# Mutations in a nanobody designed against a phage protein

Target, a phage protein from bacteria: MAKHITIKVPGKHPQTGELTTFELKGQRMDIDIGGQAVPFLIHGRGIGTSLTHIPSGYRIALLGGWLTARYAIPENKPSRATCAQMAIARLVAQYGSRHLLDRLNCKPVINEMADCAR

Starting binder, a nanobody (VHH): ELQLVESGGGLVQAGGSLTVSCAASGFTSGVTYMGWSRQAPGKERELVAMISSDGTTNYADTVEGRFTISRDNAKNTLYLQMNSLKPEDTAMYYCVAYANPDPGNPFIIRTYWGQGTQVTVSG

This is the structural model for those sequences.
């Protein structure tokens, strides 16, 4: 059962350029990295589907390429959750679990409500 | 800071064609994807086309076969060729870039938006 939540993400106001936060609604998915369950948000639609680290609000992957590709065998099309796992697995393969966790954990936390959802 | 400026919007009759452009300037290192999003009044923003740094393109179902995204890397300019335009394509069209601006933190993807260019399709 997917849990849908709203989080804050950092950004710049498109008219003024001021640093601010935006609301982003999506499906919460916790992904294990090195034995730690890390909360992520799957959000967006179609080619814009993305994966965002909830505590920091930083986007870490674009999932739309996998989700919108045409598959010769339709059963091979990955789900949104599978795409998120594949994206994290790619980052773990590239950087290692410890390094990835260290970089994610050193970011400022802006979504305390998401942290409370544990 | 990466800056994106759209141009080429205007009024066009249904069935017509139009090309919009996006000039990118400033810091362009680390751009992973560029694309076009649109928003009609009272509707949610829709990402309609995206092109990766290796030239791979993706389209929303609503525009596939009618719209073509391309990039001139020498000019840092992104194009959207829109054919067979329909009144429902009427929207503000925004250039978007997905970039990794921090070499010390290579898995962060930041989103940059332009100011938009209006496309109006009369029926």
């Amino acid at each position: 059962m997917a849990k849908h939540i709203t989080i804050k993400v950092p950004g710049k106001h498109p008219q003024t350029g001021e640093l601010t936060t935006f609301e982003l609604k999506g499906q919460r998915m916790d992904i294990d990295i090195g034995g730690q369950a890390v909360p992520f948000l799957i959000h967006g639609r179609g080619i814009g589907t993305s994966l965002t680290h909830i505590p920091s609000g930083y986007r870490i992957a674009l999932l739309g390429g996998w989700l919108t590709a045409r598959y010769a065998i339709p059963e091979n099309k990955p789900s949104r959750a599978t795409c998120a796992q594949m994206a994290i697995a790619r980052l773990v393969a590239q950087y290692g679990s410890r390094h990835l966790l260290d970089r994610l954990n050193c970011k400022p936390v802006i979504n305390e409500m998401a942290d409370c959802a544990r | 800071e990466l800056q994106l400026v759209e141009s080429g919007g205007g009024l066009v009759q249904a069935g017509g064609s139009l090309t919009v452009s996006c000039a990118a300037s400033g810091f362009t290192s680390g751009v992973t994807y560029m694309g076009w999003s649109r928003q009609a009044p009272g509707k949610e923003r829709e990402l309609v086309a995206m092109i990766s740094s290796d030239g791979t393109t993706n389209y929303a179902d609503t525009v596939e076969g009618r719209f073509t995204i391309s990039r001139d890397n020498a000019k840092n300019t992104l194009y959207l060729q829109m054919n067979s335009l329909k009144p429902e394509d009427t929207a503000m069209y925004y250039c978007v870039a997905y970039a990794n601006p921090d070499p010390g933190n290579p898995f962060i993807i930041r989103t940059y938006w332009g100011q938009g260019t209006q496309v109006t399709v009369s029926g």

The target site comprised strand residues Lys12 and Tyr58 to Leu62; helical residues Gly65, Thr68, Leu91, Tyr95, Leu100, Arg103 and Leu104; and loop residues Arg45, Ile47, Gly48 and Arg70. Both chains were numbered sequentially, without an antibody numbering scheme. All structures and changes in binding were computed predictions, not experimental observations.

Each mutant was made from the best design so far, the parent, and compared with it. Only a mutant that ranked higher became the new parent. The starting nanobody could not be placed on the target with confidence.

## I109R

Replacing Ile109 with arginine in CDR3, the binder's third complementarity-determining loop, was predicted to be harmful. The mutation exchanged a branched hydrocarbon for a long, positively charged side chain. Neither design had a reliable binding mode, so no contact could explain the result.

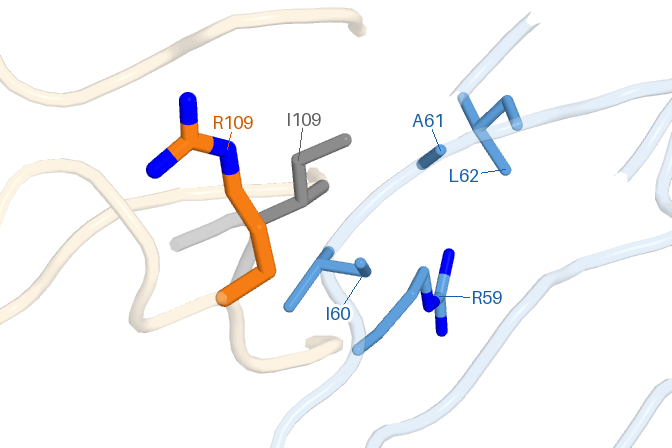
I109R is shown with target residues Arg59 to Leu62, with the old side chain gray, the new one orange and the target residues blue. Each close-up shows one of several predicted models, with close polar atoms joined by dashes; only those that persist from model to model count as bonds in the text.

## R110D

The CDR3 mutant R110D ranked about the same as the parent and was not retained. Aspartate made no persistent contact with the target. Removing the positive charge at this position was apparently not enough to help.

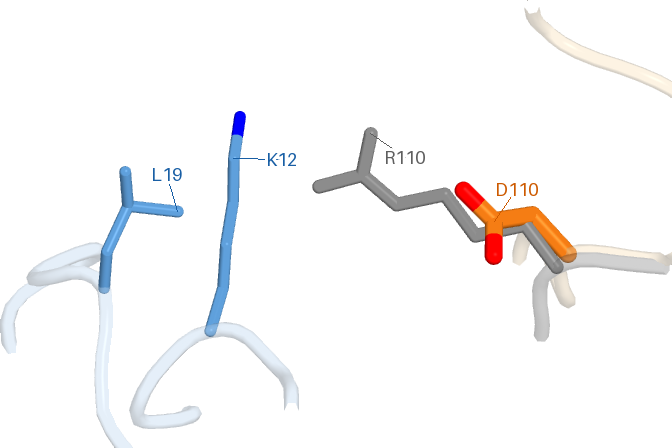
R110D is shown with target residues Lys12 and Leu19.

## I108L

I108L, also in CDR3, ranked lower. Leucine kept the size and hydrophobicity of isoleucine while moving the branch away from the backbone. Shape may therefore have mattered, although the binder's placement remained too uncertain to show how.

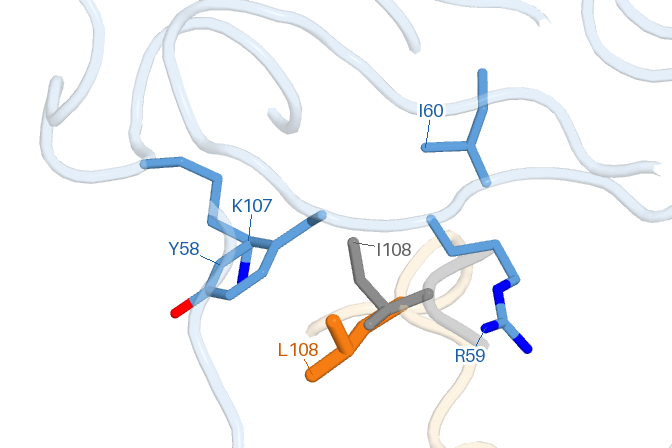
I108L is shown with target residues Tyr58, Arg59, Ile60 and Lys107.

## G104Q and F107L

With G104Q and F107L together, the nanobody was less likely to bind, by the model. CDR3 lost both a flexible glycine and an aromatic ring. No dependable pose emerged, and this mutant could not separate the two effects.

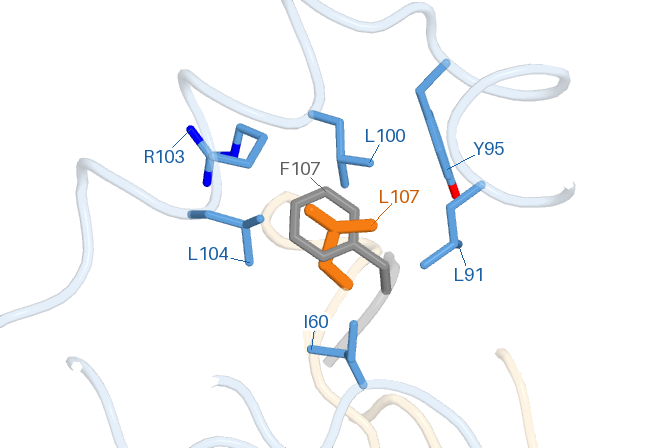
F107L is shown with target residues Ile60, Leu91, Tyr95, Leu100, Arg103 and Leu104.

## I109D

I109D was predicted to be damaging. The binding mode was again unresolved. Both a positive and a negative charge had now ranked below isoleucine, suggesting that this CDR3 position preferred a nonpolar side chain.

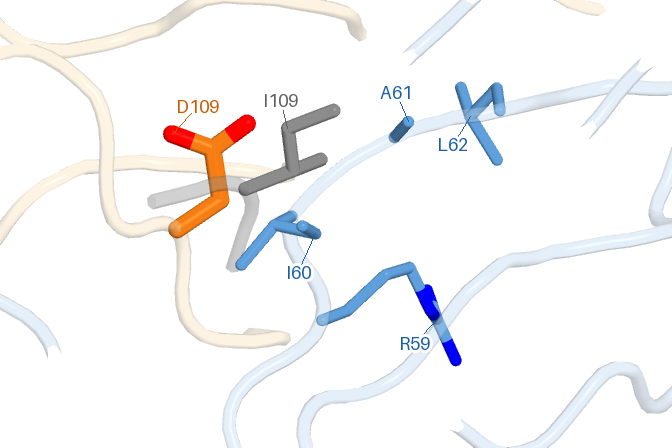
I109D is shown with target residues Arg59 to Leu62.

## Y98I and I109Y

The double mutant carrying Y98I and I109Y ranked worse. It removed an aromatic ring from one CDR3 position and introduced one at another. Without a trustworthy placement, the loss could not be traced to either mutation.

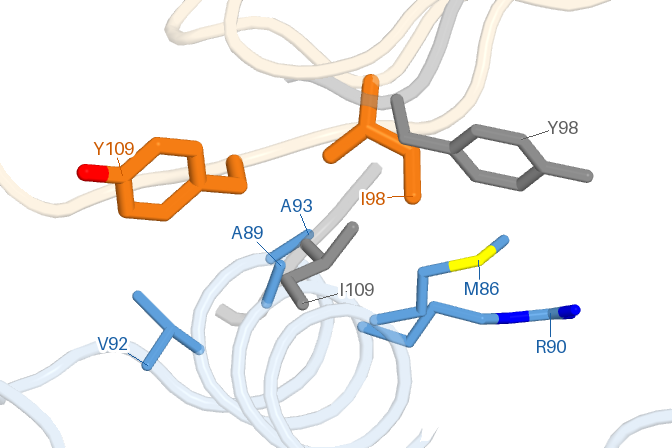
I109Y and Y98I are shown with target residues Met86, Ala89, Arg90, Val92 and Ala93, with the old binder laid onto the new pose.

## F107L

On its own, F107L was predicted to be harmful. Contacts remained uncertain, but because leucine is also hydrophobic, the result suggested a need for the size or flat ring of phenylalanine. This mutation may also have accounted for the earlier loss in combination with G104Q.

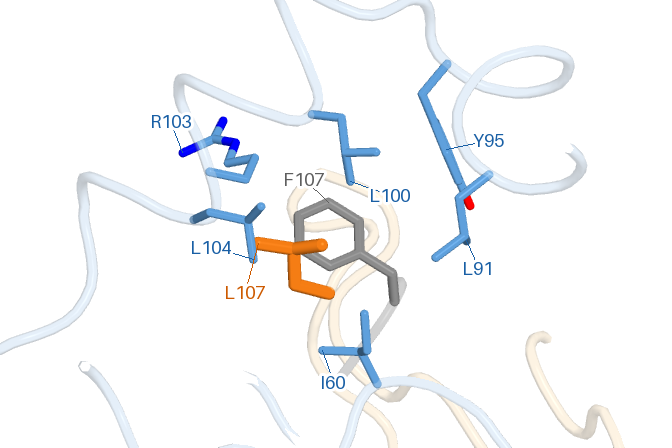
F107L is shown with target residues including Leu91, Tyr95, Leu100 and Leu104.

## R110Y

R110Y ranked far better and became the new parent. The binder now adopted a defined pose, in which its Tyr110 lay against target Tyr58. Two tyrosine rings can shield each other's surface from water without burying a charge. Since aspartate had brought no gain here, the benefit probably came from adding the ring and not simply from losing arginine.

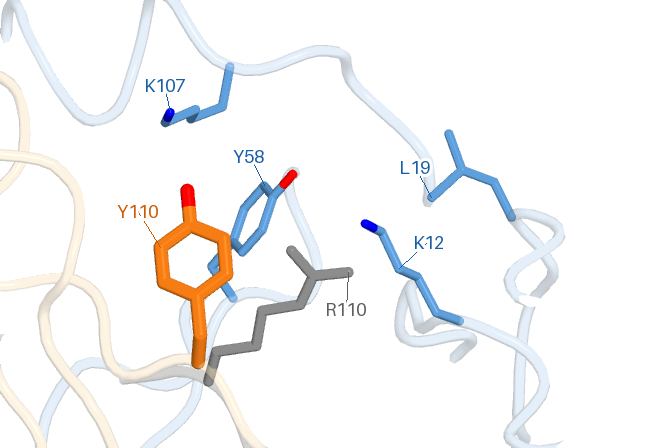
R110Y is shown with target residues Lys12, Leu19, Tyr58 and Lys107.

## Y98W and T111Q

Combining Y98W with T111Q in CDR3 was predicted to be severely damaging. Binder Tyr98 had rested against target Arg59 and Leu62, whereas tryptophan kept only Leu62. Binder Gln111 packed against and hydrogen-bonded to target Arg59, which threonine had only grazed. Elsewhere, binder Phe107 lost contact with target Leu91. The new hydrogen bond evidently did not offset the other changes.

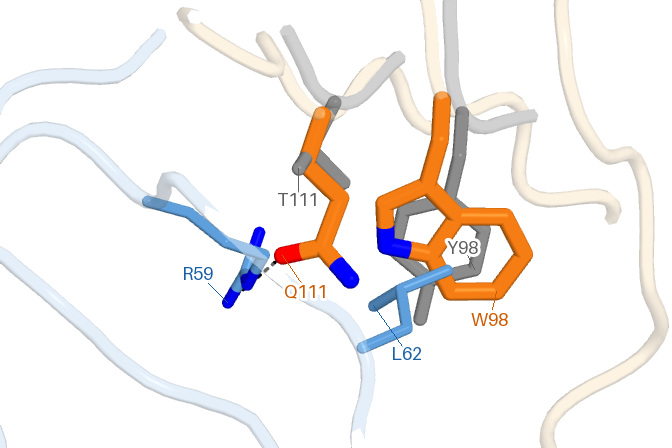
Y98W and T111Q are shown with target residues Arg59 and Leu62.

## Y98W

Y98W alone ranked lower than the parent. Tryptophan again kept the contact with target Leu62 and lost that with Arg59, perhaps because its larger ring fitted less well. The drop was smaller than in the double mutant, implying that T111Q had added to the cost there.

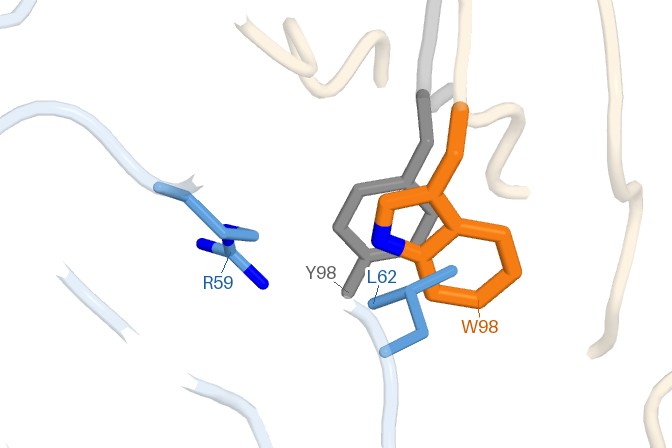
Y98W is shown with target residues Arg59 and Leu62.

## N100T

The CDR3 mutation N100T was predicted to be helpful and was carried forward. Neither asparagine nor threonine touched the target consistently, so direct contacts did not explain the gain. The β-branched threonine may have favored a suitable loop conformation.

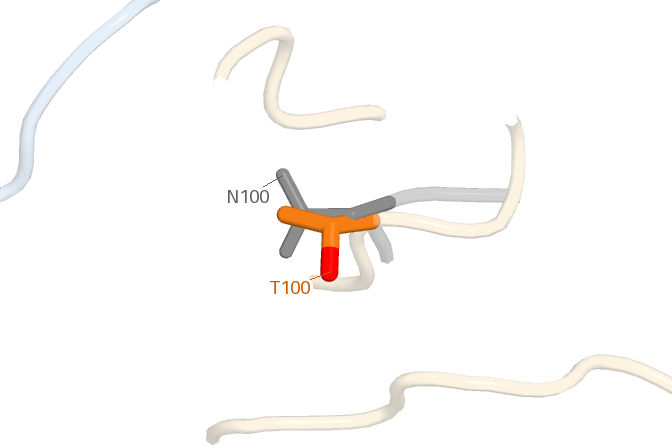
N100T is shown with no target residue close enough to be drawn.

## M50W and I108W

Introducing M50W in CDR2 and I108W in CDR3 made the nanobody far less likely to bind, by the model. Binder Trp50 touched target Ile47, as methionine had. Binder Trp108 kept the contacts of isoleucine with target Tyr58 and Lys107 and also reached His53, Arg59, Ile60 and Leu104.

Meanwhile, binder Phe107 lost its contact with target Leu104. The bulky Trp108 may have crowded its neighbor, although a cost from Trp50 could not be excluded.

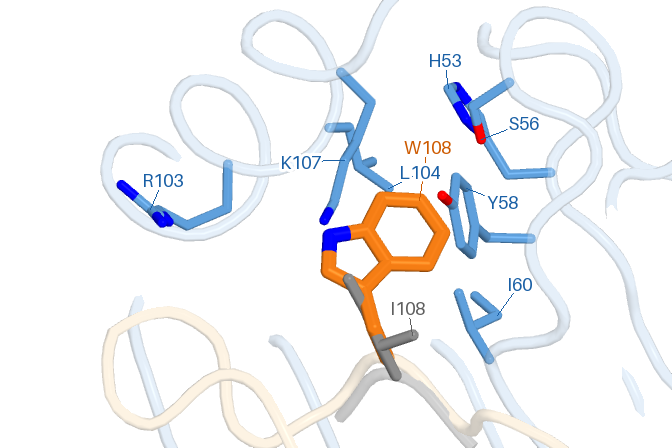
I108W is shown with target residues including His53, Tyr58, Ile60, Leu104 and Lys107.

## Y98T

The Y98T mutant ranked worse. In this parent, binder Tyr98 packed against target Leu62, whereas threonine only brushed Leu62 and Arg59. The smaller side chain was probably too short to cover the leucine's nonpolar surface.

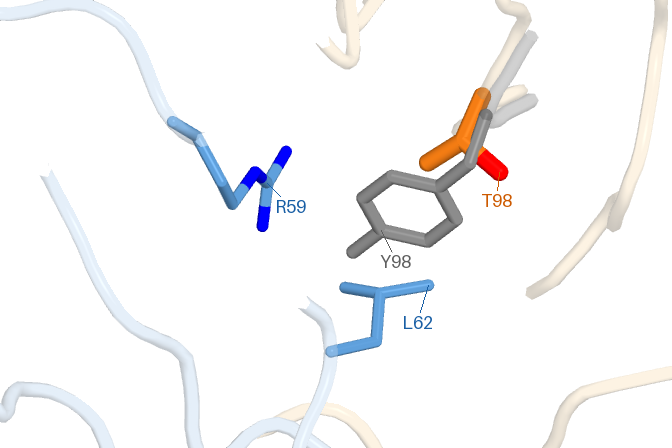
Y98T is shown with target residues Arg59 and Leu62.

## Y98E and N105T

Together, the CDR3 mutations Y98E and N105T were predicted to be harmful. Binder Glu98 formed a salt bridge with target Arg59 but gave up the packing on Leu62. Binder Thr105 leaned on target Arg103 and Lys107, without the hydrogen bond that asparagine had made to Arg103.

Elsewhere, binder Met50 reached target Leu62, and binder Glu1 lost its salt bridge with target Lys12. The new charge pair apparently did not repay these losses, though neither mutation was tested alone.

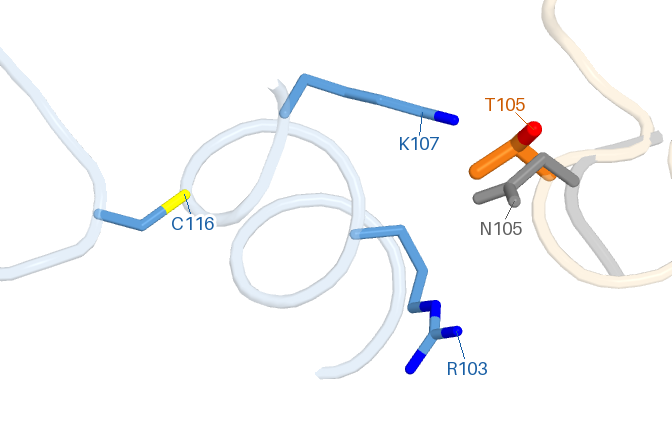
N105T is shown with target residues Arg103, Lys107 and Cys116.

## Y33I and Y98K

Pairing Y33I in CDR1 with Y98K gave a mutant that ranked far lower. Both new side chains still touched target Leu62, and binder Ile109 gained contact with it too. However, two aromatic rings were gone, and binder Lys98 brought a positive charge close to target Arg59. Repulsion, poorer coverage of the leucine, or both could have been responsible.

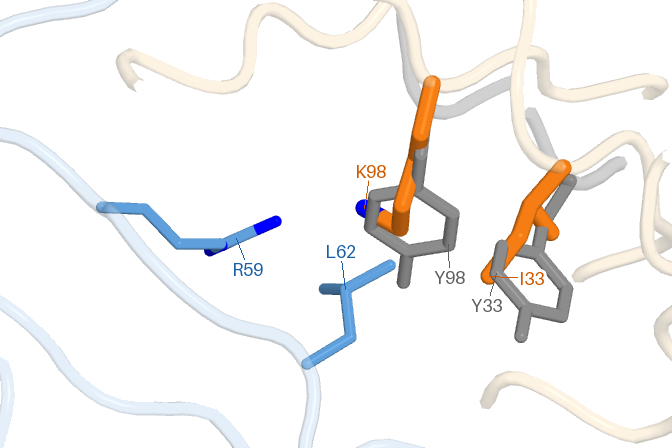
Y98K and Y33I are shown with target residues Arg59 and Leu62.

## I109L and T111R

I109L with T111R was predicted to be advantageous, and both mutations were carried forward. Like isoleucine, binder Leu109 made a backbone-to-backbone hydrogen bond with target Arg59 and lay along Arg59, Ile60 and Ala61.

Binder Arg111 lost the hydrogen bond that threonine made to target Arg59 in this parent, and placed a like charge nearby. Binder Leu47, in the framework, also lost contact with target Gly48. These contacts did not explain the improvement, and neither mutation could be credited separately.

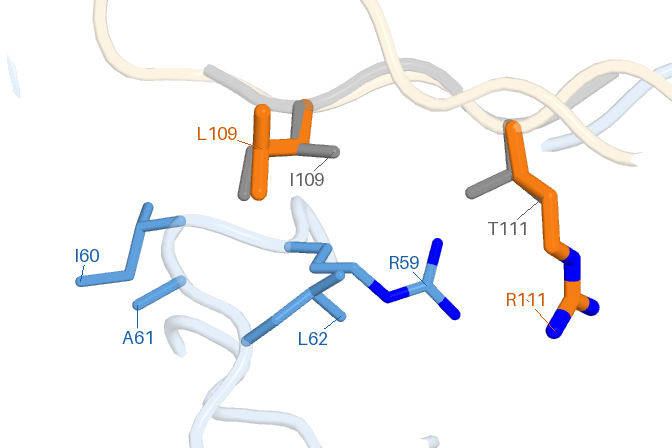
I109L and T111R are shown with target residues Arg59 to Leu62.

## N58R and L109I

The mutant combining N58R in CDR2 with the reversion L109I ranked worse. Binder Arg58 rested on target Ile47 but lacked the hydrogen bond from asparagine to target Thr68. Binder Ile109 made the same contacts as leucine, and binder Leu47 regained target Gly48. The lost hydrogen bond was a plausible cause, although a preference for leucine at binder position 109 would also fit.

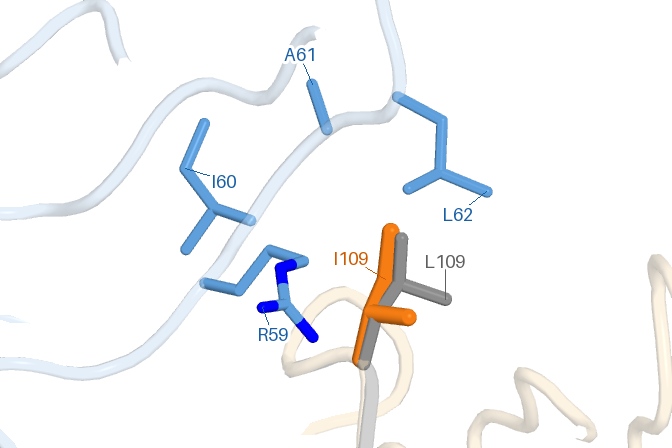
L109I is shown with target residues Arg59 to Leu62.

## F107E and Y110R

F107E together with the reversion Y110R was predicted to be highly damaging. Binder Phe107 had nestled among target Leu91, Tyr95, Leu100, Arg103 and Leu104. Glutamate retained only Arg103, with which it formed a salt bridge. Binder Arg110 made no lasting contact, whereas tyrosine had lightly touched target Tyr58. Binder Glu64 gained a salt bridge with target Arg70, and binder Asn58 lost its hydrogen bond to target Thr68.

A carboxylate was probably a poor match for the largely hydrophobic helical patch. Both mutations likely contributed, since earlier single mutants had favored Phe107 and Tyr110 in the binder.

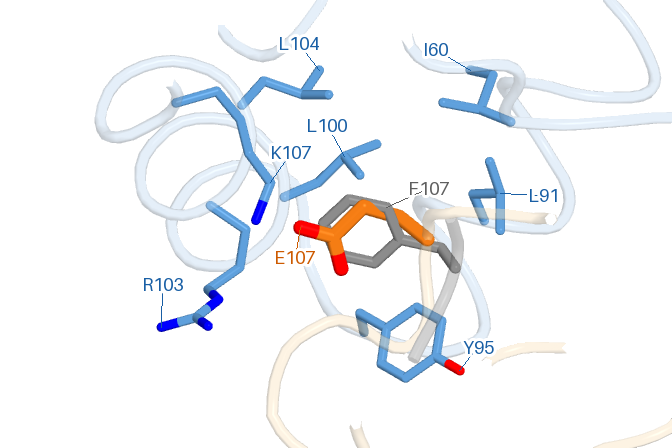
F107E is shown with target residues including Leu91, Tyr95, Leu100, Arg103 and Leu104.

## The final design

The best design carried N100T, I109L, R110Y and T111R. It ranked far better than the starting nanobody, and its interface was predicted with moderate confidence.

Final sequence: ELQLVESGGGLVQAGGSLTVSCAASGFTSGVTYMGWSRQAPGKERELVAMISSDGTTNYADTVEGRFTISRDNAKNTLYLQMNSLKPEDTAMYYCVAYATPDPGNPFILYRYWGQGTQVTVSG

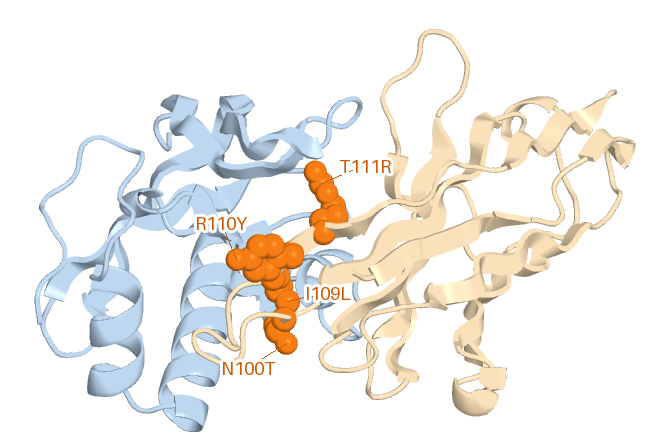
The whole final complex is shown with the target pale blue, the binder pale orange and the side chains that differ from the start as orange spheres.

## What the predictions favored

CDR3 carried most of the modelled interface. The predictions favored phenylalanine at binder position 107, against the target's hydrophobic helical patch. Beside it, binder Pro106 met target Tyr95, and the backbone of binder Gly104 hydrogen-bonded to target Arg103. Along the target strand, the preferred binder residues were isoleucine at 108, against target Tyr58, and an aliphatic side chain at 109, whose backbone paired with target Arg59. Tyrosine at binder position 110 gave the largest gain, although its contact with target Tyr58 was light by the end.

Binder Tyr98, which shared target Leu62 with binder Tyr33, was best left unchanged: every mutant that replaced it ranked lower. Binder Asn58 and Leu47 added contacts with target Thr68 and Ile47, respectively. Binder Thr100, and Leu109 together with Arg111, were favored for reasons the contacts did not reveal.

The predictions disfavored a charge at binder position 109, loss of the ring at 107, and tryptophan at 98 or at 50 and 108 together. New salt bridges and broader contact did not rescue mutants that disturbed the existing packing. Overall, the model favored aromatic and aliphatic side chains closely fitted to this target's nonpolar surfaces.